Editing a minibinder against a hemerythrin-like protein

The starting design is a 71-residue minibinder that rests its opening loop and its first and third helices on a mostly helical surface of its target, a hemerythrin-like domain-containing protein from Pseudomonadota. Every structure and binding outcome here is computed, not measured.

Target sequence: MGLVWREQLSVGNNVIDSDHRYLIEIINRVEESMAAKDRRALAAALDDLAQYSQVHFDREEKIAAAVGYAQVPNLNESHRQLFEKLGQMRSEFDAVGAEWSLEAAEHFTRFLRNWLIDHVIKEDLLMKPVLQKYSPSFDPR

Starting binder sequence: SNELYVSYDDFFARILRQIAAAPGIDSPRGRRLLRAMAAKLVEFARKIRNDDPTAEDTMLDIIDFWNALLQ

Co-folded model of the target and the binder:
């Protein structure tokens, strides 16, 4: 069963929430491609995940700074660590070669699920009290 | 092991500080929500200690109470 958007994950900002919904969709495509043993689709989904994560982290930090969130430096460091771990996971997966076991696929899937959900819960939800003082459509761009 | 993740203890301490500052926390509604959330926090701690896979569902319940307390 893939990762599902839950309203409890909302931080009260439409831009950030839309990004999180889209990241969930990409992670589900990774899971589907791993299950189908479709190496080309998997590589494309992992590339999309890395590209979109970087864009999302930049937007999130800009929104956080614009609303005066006090912990922007911590958010920035967390994003750096998350992106580094994603790259490490990608390198480990590329080294596995053309075939992977069911156990390896489950390991990488669990990693990606925890990678996103713990970021959203442990870091982004803490911004909700500040973000709630602004329109849900607030975007400093 | 998930070394990427901030511990849930730190997350809970931060949301409890937010709740302590919330308007209306000292109302009958606020006290009811706080008691329900506290029960879920105890349940979550037990589930984490036991590697219970339903711990995520309990976390979502905690977030629901936190959101209600912020309103």
């Amino acid at each position: 069963m893939g990762l599902v958007w839950r309203e409890q994950l909302s931080v009260g900002n439409n831009v950030i929430d839309s990004d999180h919904r889209y990241l969930i969709e990409i992670i589900n495509r990774v899971e589907e491609s791993m299950a189908a043993k479709d190496r080309r689709a998997l590589a494309a989904a992992l590339d999309d995940l890395a590209q979109y994560s970087q864009v999302h982290f930049d937007r999130e930090e800009k929104i956080a700074a614009a609303v005066g969130y006090a912990q922007v430096p911590n958010l920035n460091e967390s994003h750096r660590q998350l992106f580094e771990k994603l790259g490490q996971m990608r390198s480990e997966f590329d080294a596995v070669g053309a075939e992977w076991s069911l156990e390896a696929a489950e390991h990488f899937t669990r990693f990606l699920r925890n990678w996103l959900i713990d970021h959203v819960i442990k870091e982004d939800l803490l911004m909700k009290p500040v973000l709630q003082k602004y329109s849900p459509s607030f975007d400093p761009r | 092991s998930n070394e990427l993740y901030v511990s849930y203890d730190d997350f809970f301490a931060r949301i409890l500080r937010q709740i302590a500052a919330a308007p209306g926390i000292d109302s009958p509604r606020g006290r009811r929500l706080l008691r329900a959330m506290a029960a879920k926090l105890v349940e979550f701690a037990r589930k984490i200690r036991n590697d219970d896979p339903t711990a995520e569902d309990t976390m979502l319940d905690i977030i629901d109470f936190w959101n209600a307390l912020l309103q």

In the binder's loop, Leu4 lies against target Lys85, Phe111 and Trp115, and the Val6 backbone hydrogen-bonds to target Lys122. From the first helix, Phe11 covers target Ile121, Lys122 and Leu126. The third helix runs from Leu60, beside target Arg6 and Gln8, to Leu70, beside target Pro129.

The first mutant changes binder Leu4 to His and Leu60 to Gln, and predicted binding drops. It has no reliable modelled placement, so its contacts are unknown. Both edits put polar groups where leucines touched the target, which may cost hydrophobic packing, but neither can be blamed alone. The starting design stays.

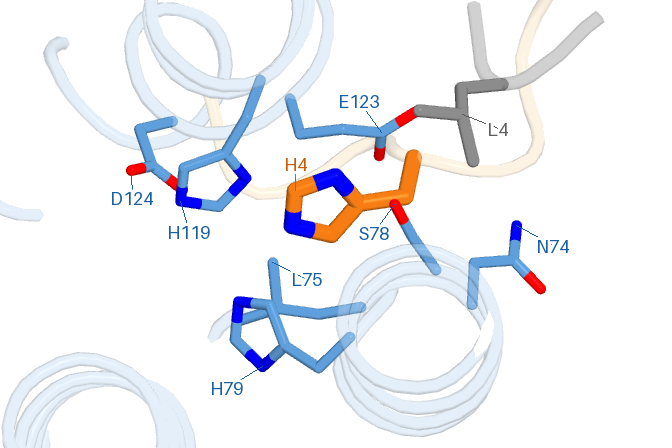
Leu4 to His, overlaid on the earlier pose near target Ser78, His119 and Glu123, with the old side chain gray, the new one orange and target residues blue. Each close-up shows one of several predicted models, with close polar atoms joined by dashes; the text counts only contacts that most of the models share.

Changing binder Gln18 to Tyr leaves the predicted hold about as tight as before. Tyrosine still touches target Pro129 but gives up glutamine's hydrogen bond to the target Leu126 backbone. Gains elsewhere, including a salt bridge from binder Arg14 to target Glu123, may compensate. The edit is not kept.

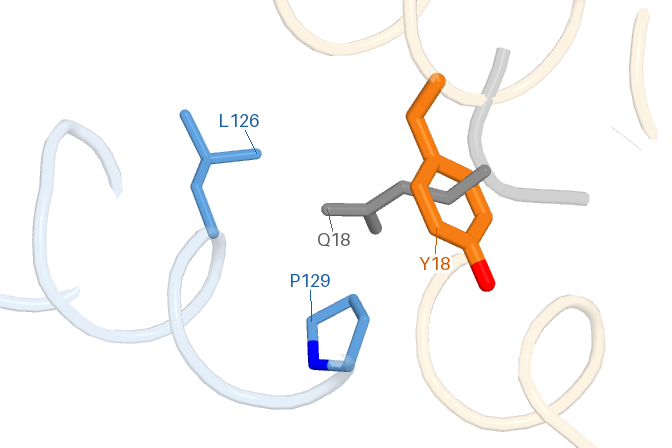
Gln18 to Tyr, beside target Leu126 and Pro129.

With Tyr5 to Lys and Phe11 to Tyr, the binder is expected to bind about as strongly as the starting design. Lys5 loses the ring's packing against target Asn114 and Asp118. The binder shifts, and Tyr11 hydrogen-bonds to target Ser78 while still covering Lys122 and Leu126. Losses and gains may cancel, and neither edit is carried forward.

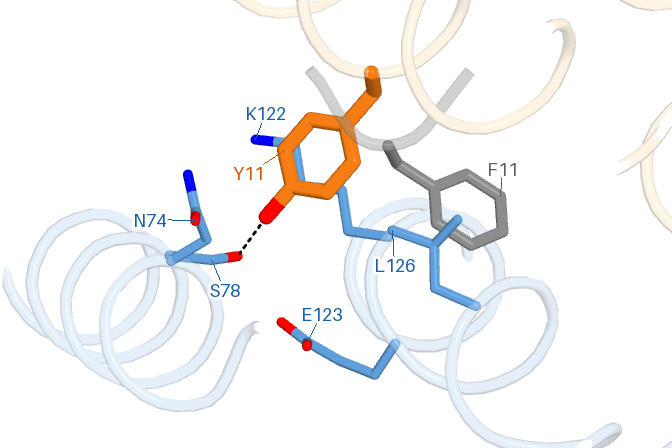
Phe11 to Tyr, with the old binder overlaid on the new pose, near target Ser78, Lys122 and Leu126.

Given binder Phe11 to Tyr and Leu70 to Phe, predicted binding stays roughly level. This time Tyr11 hydrogen-bonds to the backbone of target Ile121, while Phe70 meets target Pro129 as leucine did. The added hydroxyl and the larger side chain seem tolerated without clear benefit, so the starting design remains the best design so far.

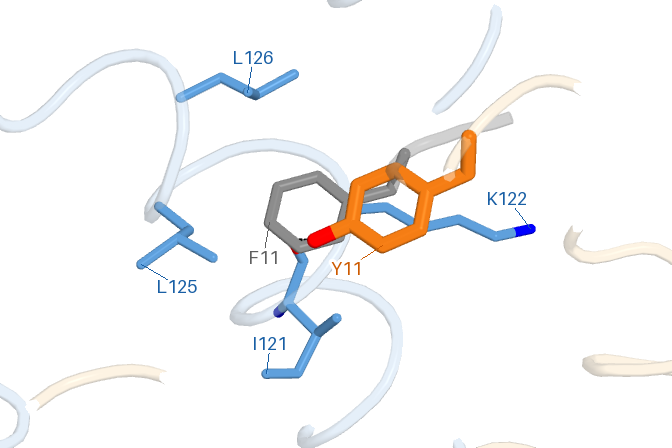
Phe11 to Tyr, with the old binder overlaid on the new pose, near target Ile121, Lys122 and Leu126.

Changing binder Asp64 to Tyr makes the modelled hold neither clearly tighter nor looser. Aspartate hydrogen-bonds to target Gln8 and lies against it, whereas tyrosine only grazes it. That hydrogen bond therefore looks dispensable in this pose. The edit is set aside.

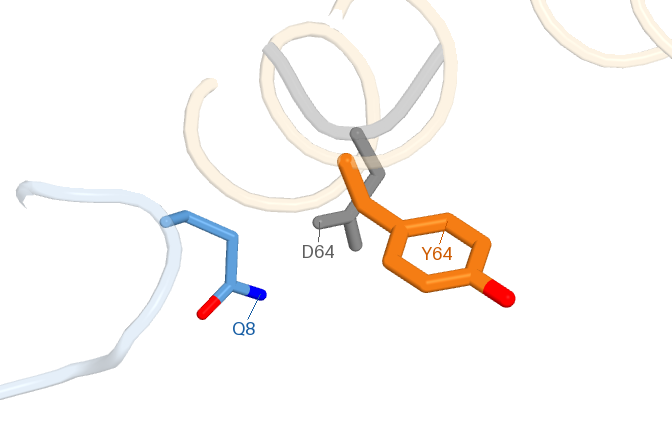
Asp64 to Tyr, beside target Gln8.

With Asn67 to Val, the binder is predicted to bind more strongly than the starting design. Valine gives up a hydrogen bond to target Lys128 but stays against it, plausibly because lysine's long hydrocarbon stem suits a nonpolar neighbour. The binder also resettles: its Asp57 forms a salt bridge with target Arg6, and its Leu60 reaches target Leu9 and Ile121. Some of the gain may come from this new seating. Val67 is carried forward.

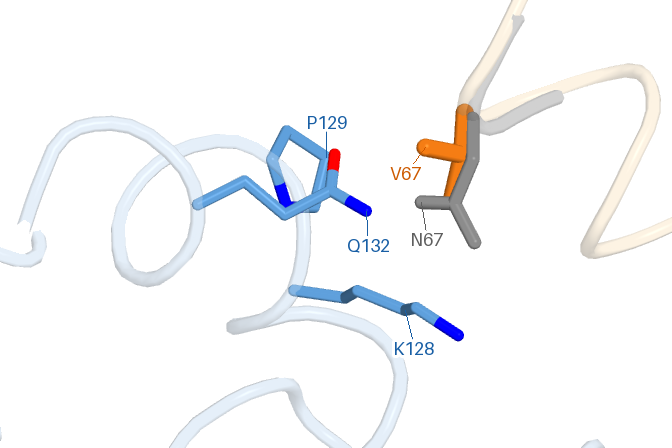
Asn67 to Val, with the old binder overlaid on the new pose, near target Lys128, Pro129 and Gln132.

Given binder Phe11 to Leu and Arg14 to Met, predicted binding drops sharply. In the best design so far, Phe11 covers target Lys122 and Leu126, while Arg14 only brushes target Tyr69, Gln71 and Leu126. The mutant cannot be placed with confidence. Losing the ring, the charge or both could be responsible, and both edits are dropped.

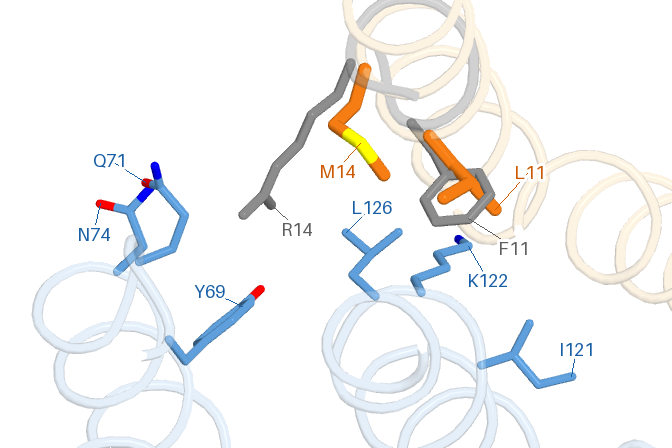
Phe11 to Leu and Arg14 to Met, overlaid on the earlier pose near target Tyr69, Gln71, Lys122 and Leu126.

Changing binder Arg14 to Thr and Asp64 to Tyr makes the computed hold much looser. No trustworthy pose shows what replaces arginine's light contacts or aspartate's hydrogen bond to target Gln8. Tyr64 alone made little difference earlier, which casts suspicion on Thr14, although the binder has shifted since that comparison. Neither edit is kept.

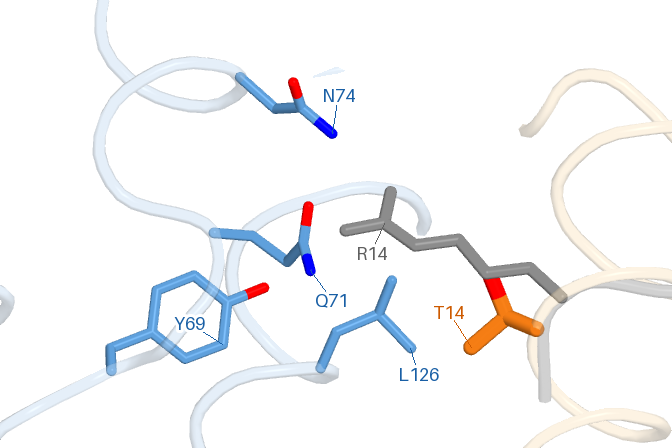
Arg14 to Thr, overlaid on the earlier pose near target Tyr69, Gln71 and Leu126.

With Ala38 to Gly and Met59 to Ala, the binder is expected to bind more strongly than the best design so far. Position 38, in the second helix, has no lasting target contact before or after. Ala59 loses methionine's packing against target Ile121 and Lys122, yet binder Tyr5 now hydrogen-bonds to the target Trp115 backbone and lies against Asp118 and His119. Removing bulk may let the binder settle better, but the edits' separate effects are unknown. Both are carried forward.

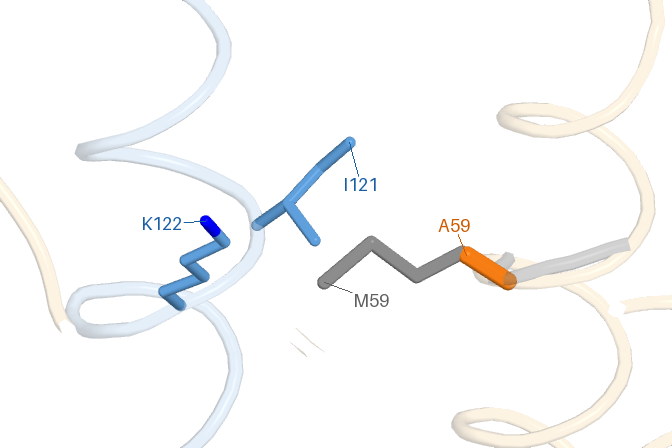
Met59 to Ala, beside target Ile121 and Lys122.

Given binder Arg14 to Val, predicted binding falls steeply. Valine packs against target Leu126, which arginine only skims, so the local contact does not explain the loss. However, the pose moves, and binder Tyr5 loses its newly gained contacts with target Trp115, Asp118 and His119. Arginine's length or charge may help position the binder, which would also fit the methionine and threonine mutants. Arg14 stays.

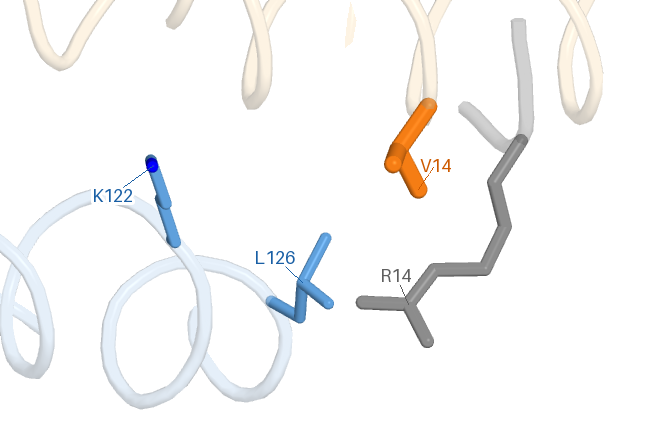
Arg14 to Val, beside target Lys122 and Leu126.

Changing binder Tyr8 to Trp and Val67 to Asp greatly loosens the modelled hold. Trp8 touches target Ile121 and Lys122, as tyrosine did. Asp67 trades valine's packing against target Lys128 and Pro129 for a salt bridge with that lysine, while binder Glu56 loses its bridge to target Arg6. A new charge pair may not repay lost packing and the cost of shedding water, though the bulkier Trp8 could also be at fault. Both edits are discarded.

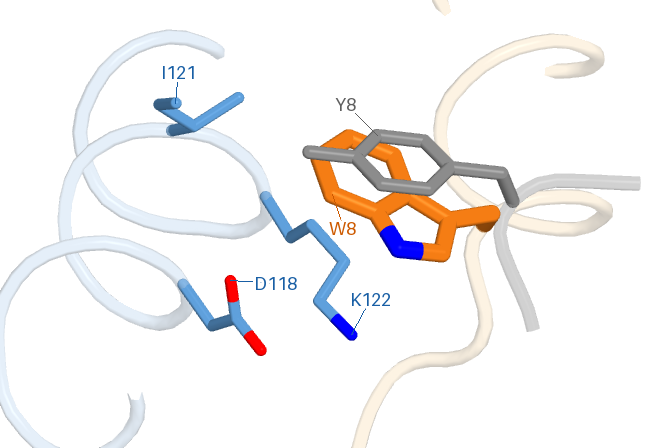
Tyr8 to Trp, beside target Asp118, Ile121 and Lys122.

With Phe11 to Arg and Val67 to Ile, the binder is predicted to bind far more weakly than the best design so far. No dependable pose emerges. Arginine would bring a positive charge to where the ring covers target Lys122 and Leu126, a likely mismatch. Isoleucine is a milder change beside target Lys128 and Pro129, but its share is unknown. Neither is adopted.

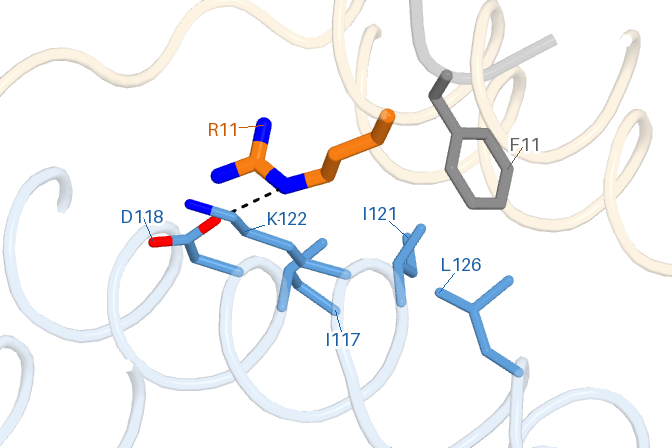
Phe11 to Arg, near target Ile121, Lys122 and Leu126.

Given binder Leu60 to Thr alone, computed binding drops heavily. Leucine nestles against target Gln8, Leu9 and Ile121, while the mutant has no convincing placement. Threonine is probably too short and polar for this largely hydrophobic patch, and polarity could also explain the earlier loss with glutamine here. Leu60 stays.

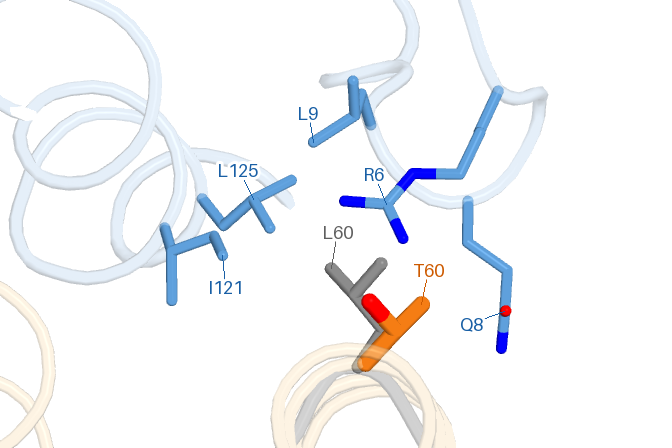
Leu60 to Thr, overlaid on the earlier pose near target Gln8, Leu9 and Ile121.

Changing binder Ile63 to Val leaves the predicted hold about the same. The smaller side chain keeps target Leu125 but no longer reaches Ile121. Binder Phe11 picks up that contact, perhaps making up the difference. With no clear gain, Ile63 is retained.

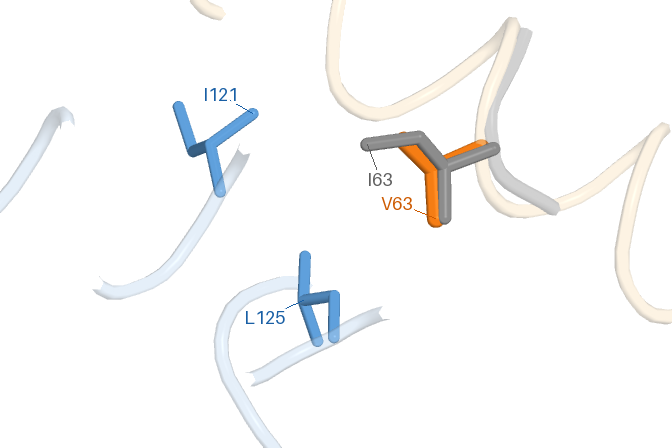
Ile63 to Val, beside target Ile121 and Leu125.

With Trp66 to Leu, the binder is expected to bind much more weakly than the best design so far. Tryptophan spans target Leu126 and Pro129, whereas leucine reaches only the proline. Binder Tyr5 also loses contacts with target Trp115, His119 and Glu123, and new polar contacts from binder Arg14 and Gln18 apparently do not compensate. The broad ring may steady the whole interface, and Trp66 stays.

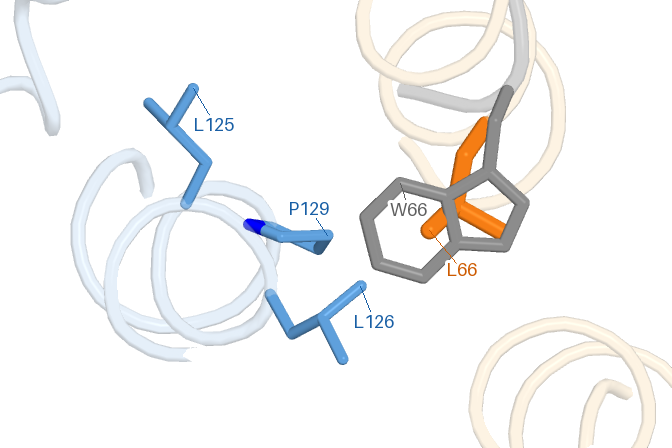
Trp66 to Leu, beside target Leu125, Leu126 and Pro129.

Given binder Tyr5 to Phe and Leu70 to Gln, predicted binding rises. Phe5 loses the hydrogen bond to the target Trp115 backbone but keeps the ring's packing against Leu82, Asp118, His119, Lys122 and Glu123. Gln70 touches target Pro129, as leucine did. These contacts do not explain the gain or show which edit supplies it. Both are kept.

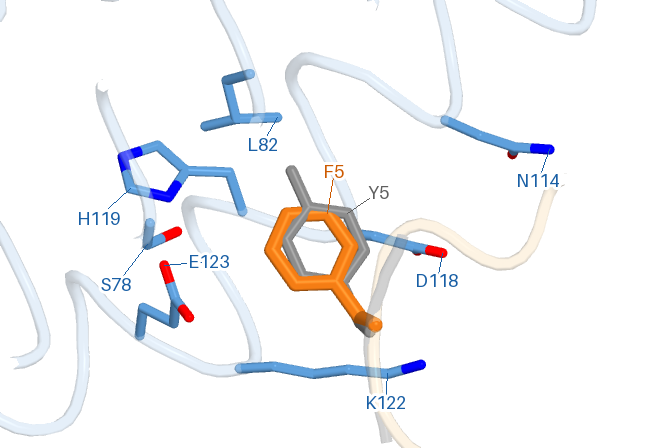
Tyr5 to Phe, among target Leu82, Asp118, His119, Lys122 and Glu123.

This mutant is the best design overall, carrying Tyr5 to Phe, Ala38 to Gly, Met59 to Ala, Asn67 to Val and Leu70 to Gln. It is predicted to bind far better than the starting design, and its interface is modelled with confidence.

Final binder sequence: SNELFVSYDDFFARILRQIAAAPGIDSPRGRRLLRAMGAKLVEFARKIRNDDPTAEDTALDIIDFWVALQQ

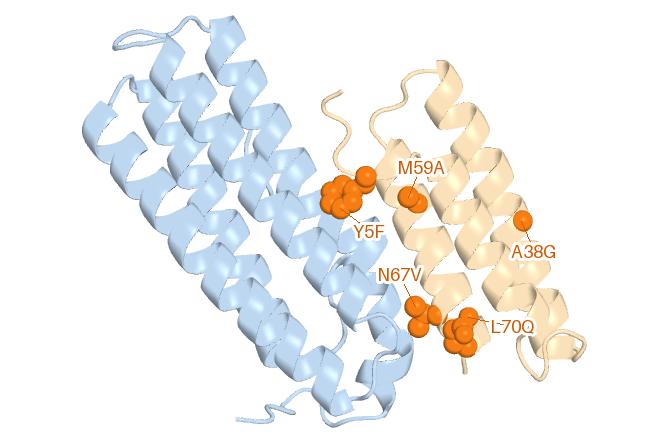
The whole final complex, with the target pale blue, the binder pale orange and side chains that differ from the start as orange spheres.

The predictions favor a binder that covers the target's helical stretch from Asp118 to Pro129 with aromatic and aliphatic side chains. Rings suit binder position 5, against target Leu82 and His119, position 11, against target Lys122 and Leu126, and position 66, where tryptophan spans target Leu126 and Pro129. Leucine suits binder position 60, valine suits 67, and either isoleucine or valine serves at 63. Binder Leu4 and Tyr8 add packing, though neither was edited alone, and the small Gly38 and Ala59 are favored as a pair.

Around this core, the favored design pairs binder Glu56 and Asp57 with target Arg6, accepts a polar residue at binder position 70, and keeps Arg14, which ends up hydrogen-bonded to the target Lys122 backbone. The predictions argue most clearly against shortening binder Arg14 or Trp66 and against making Leu60 small and polar. Less directly, through paired edits, they disfavor leucine or arginine at binder position 11 and aspartate at 67, even when that aspartate gains a salt bridge.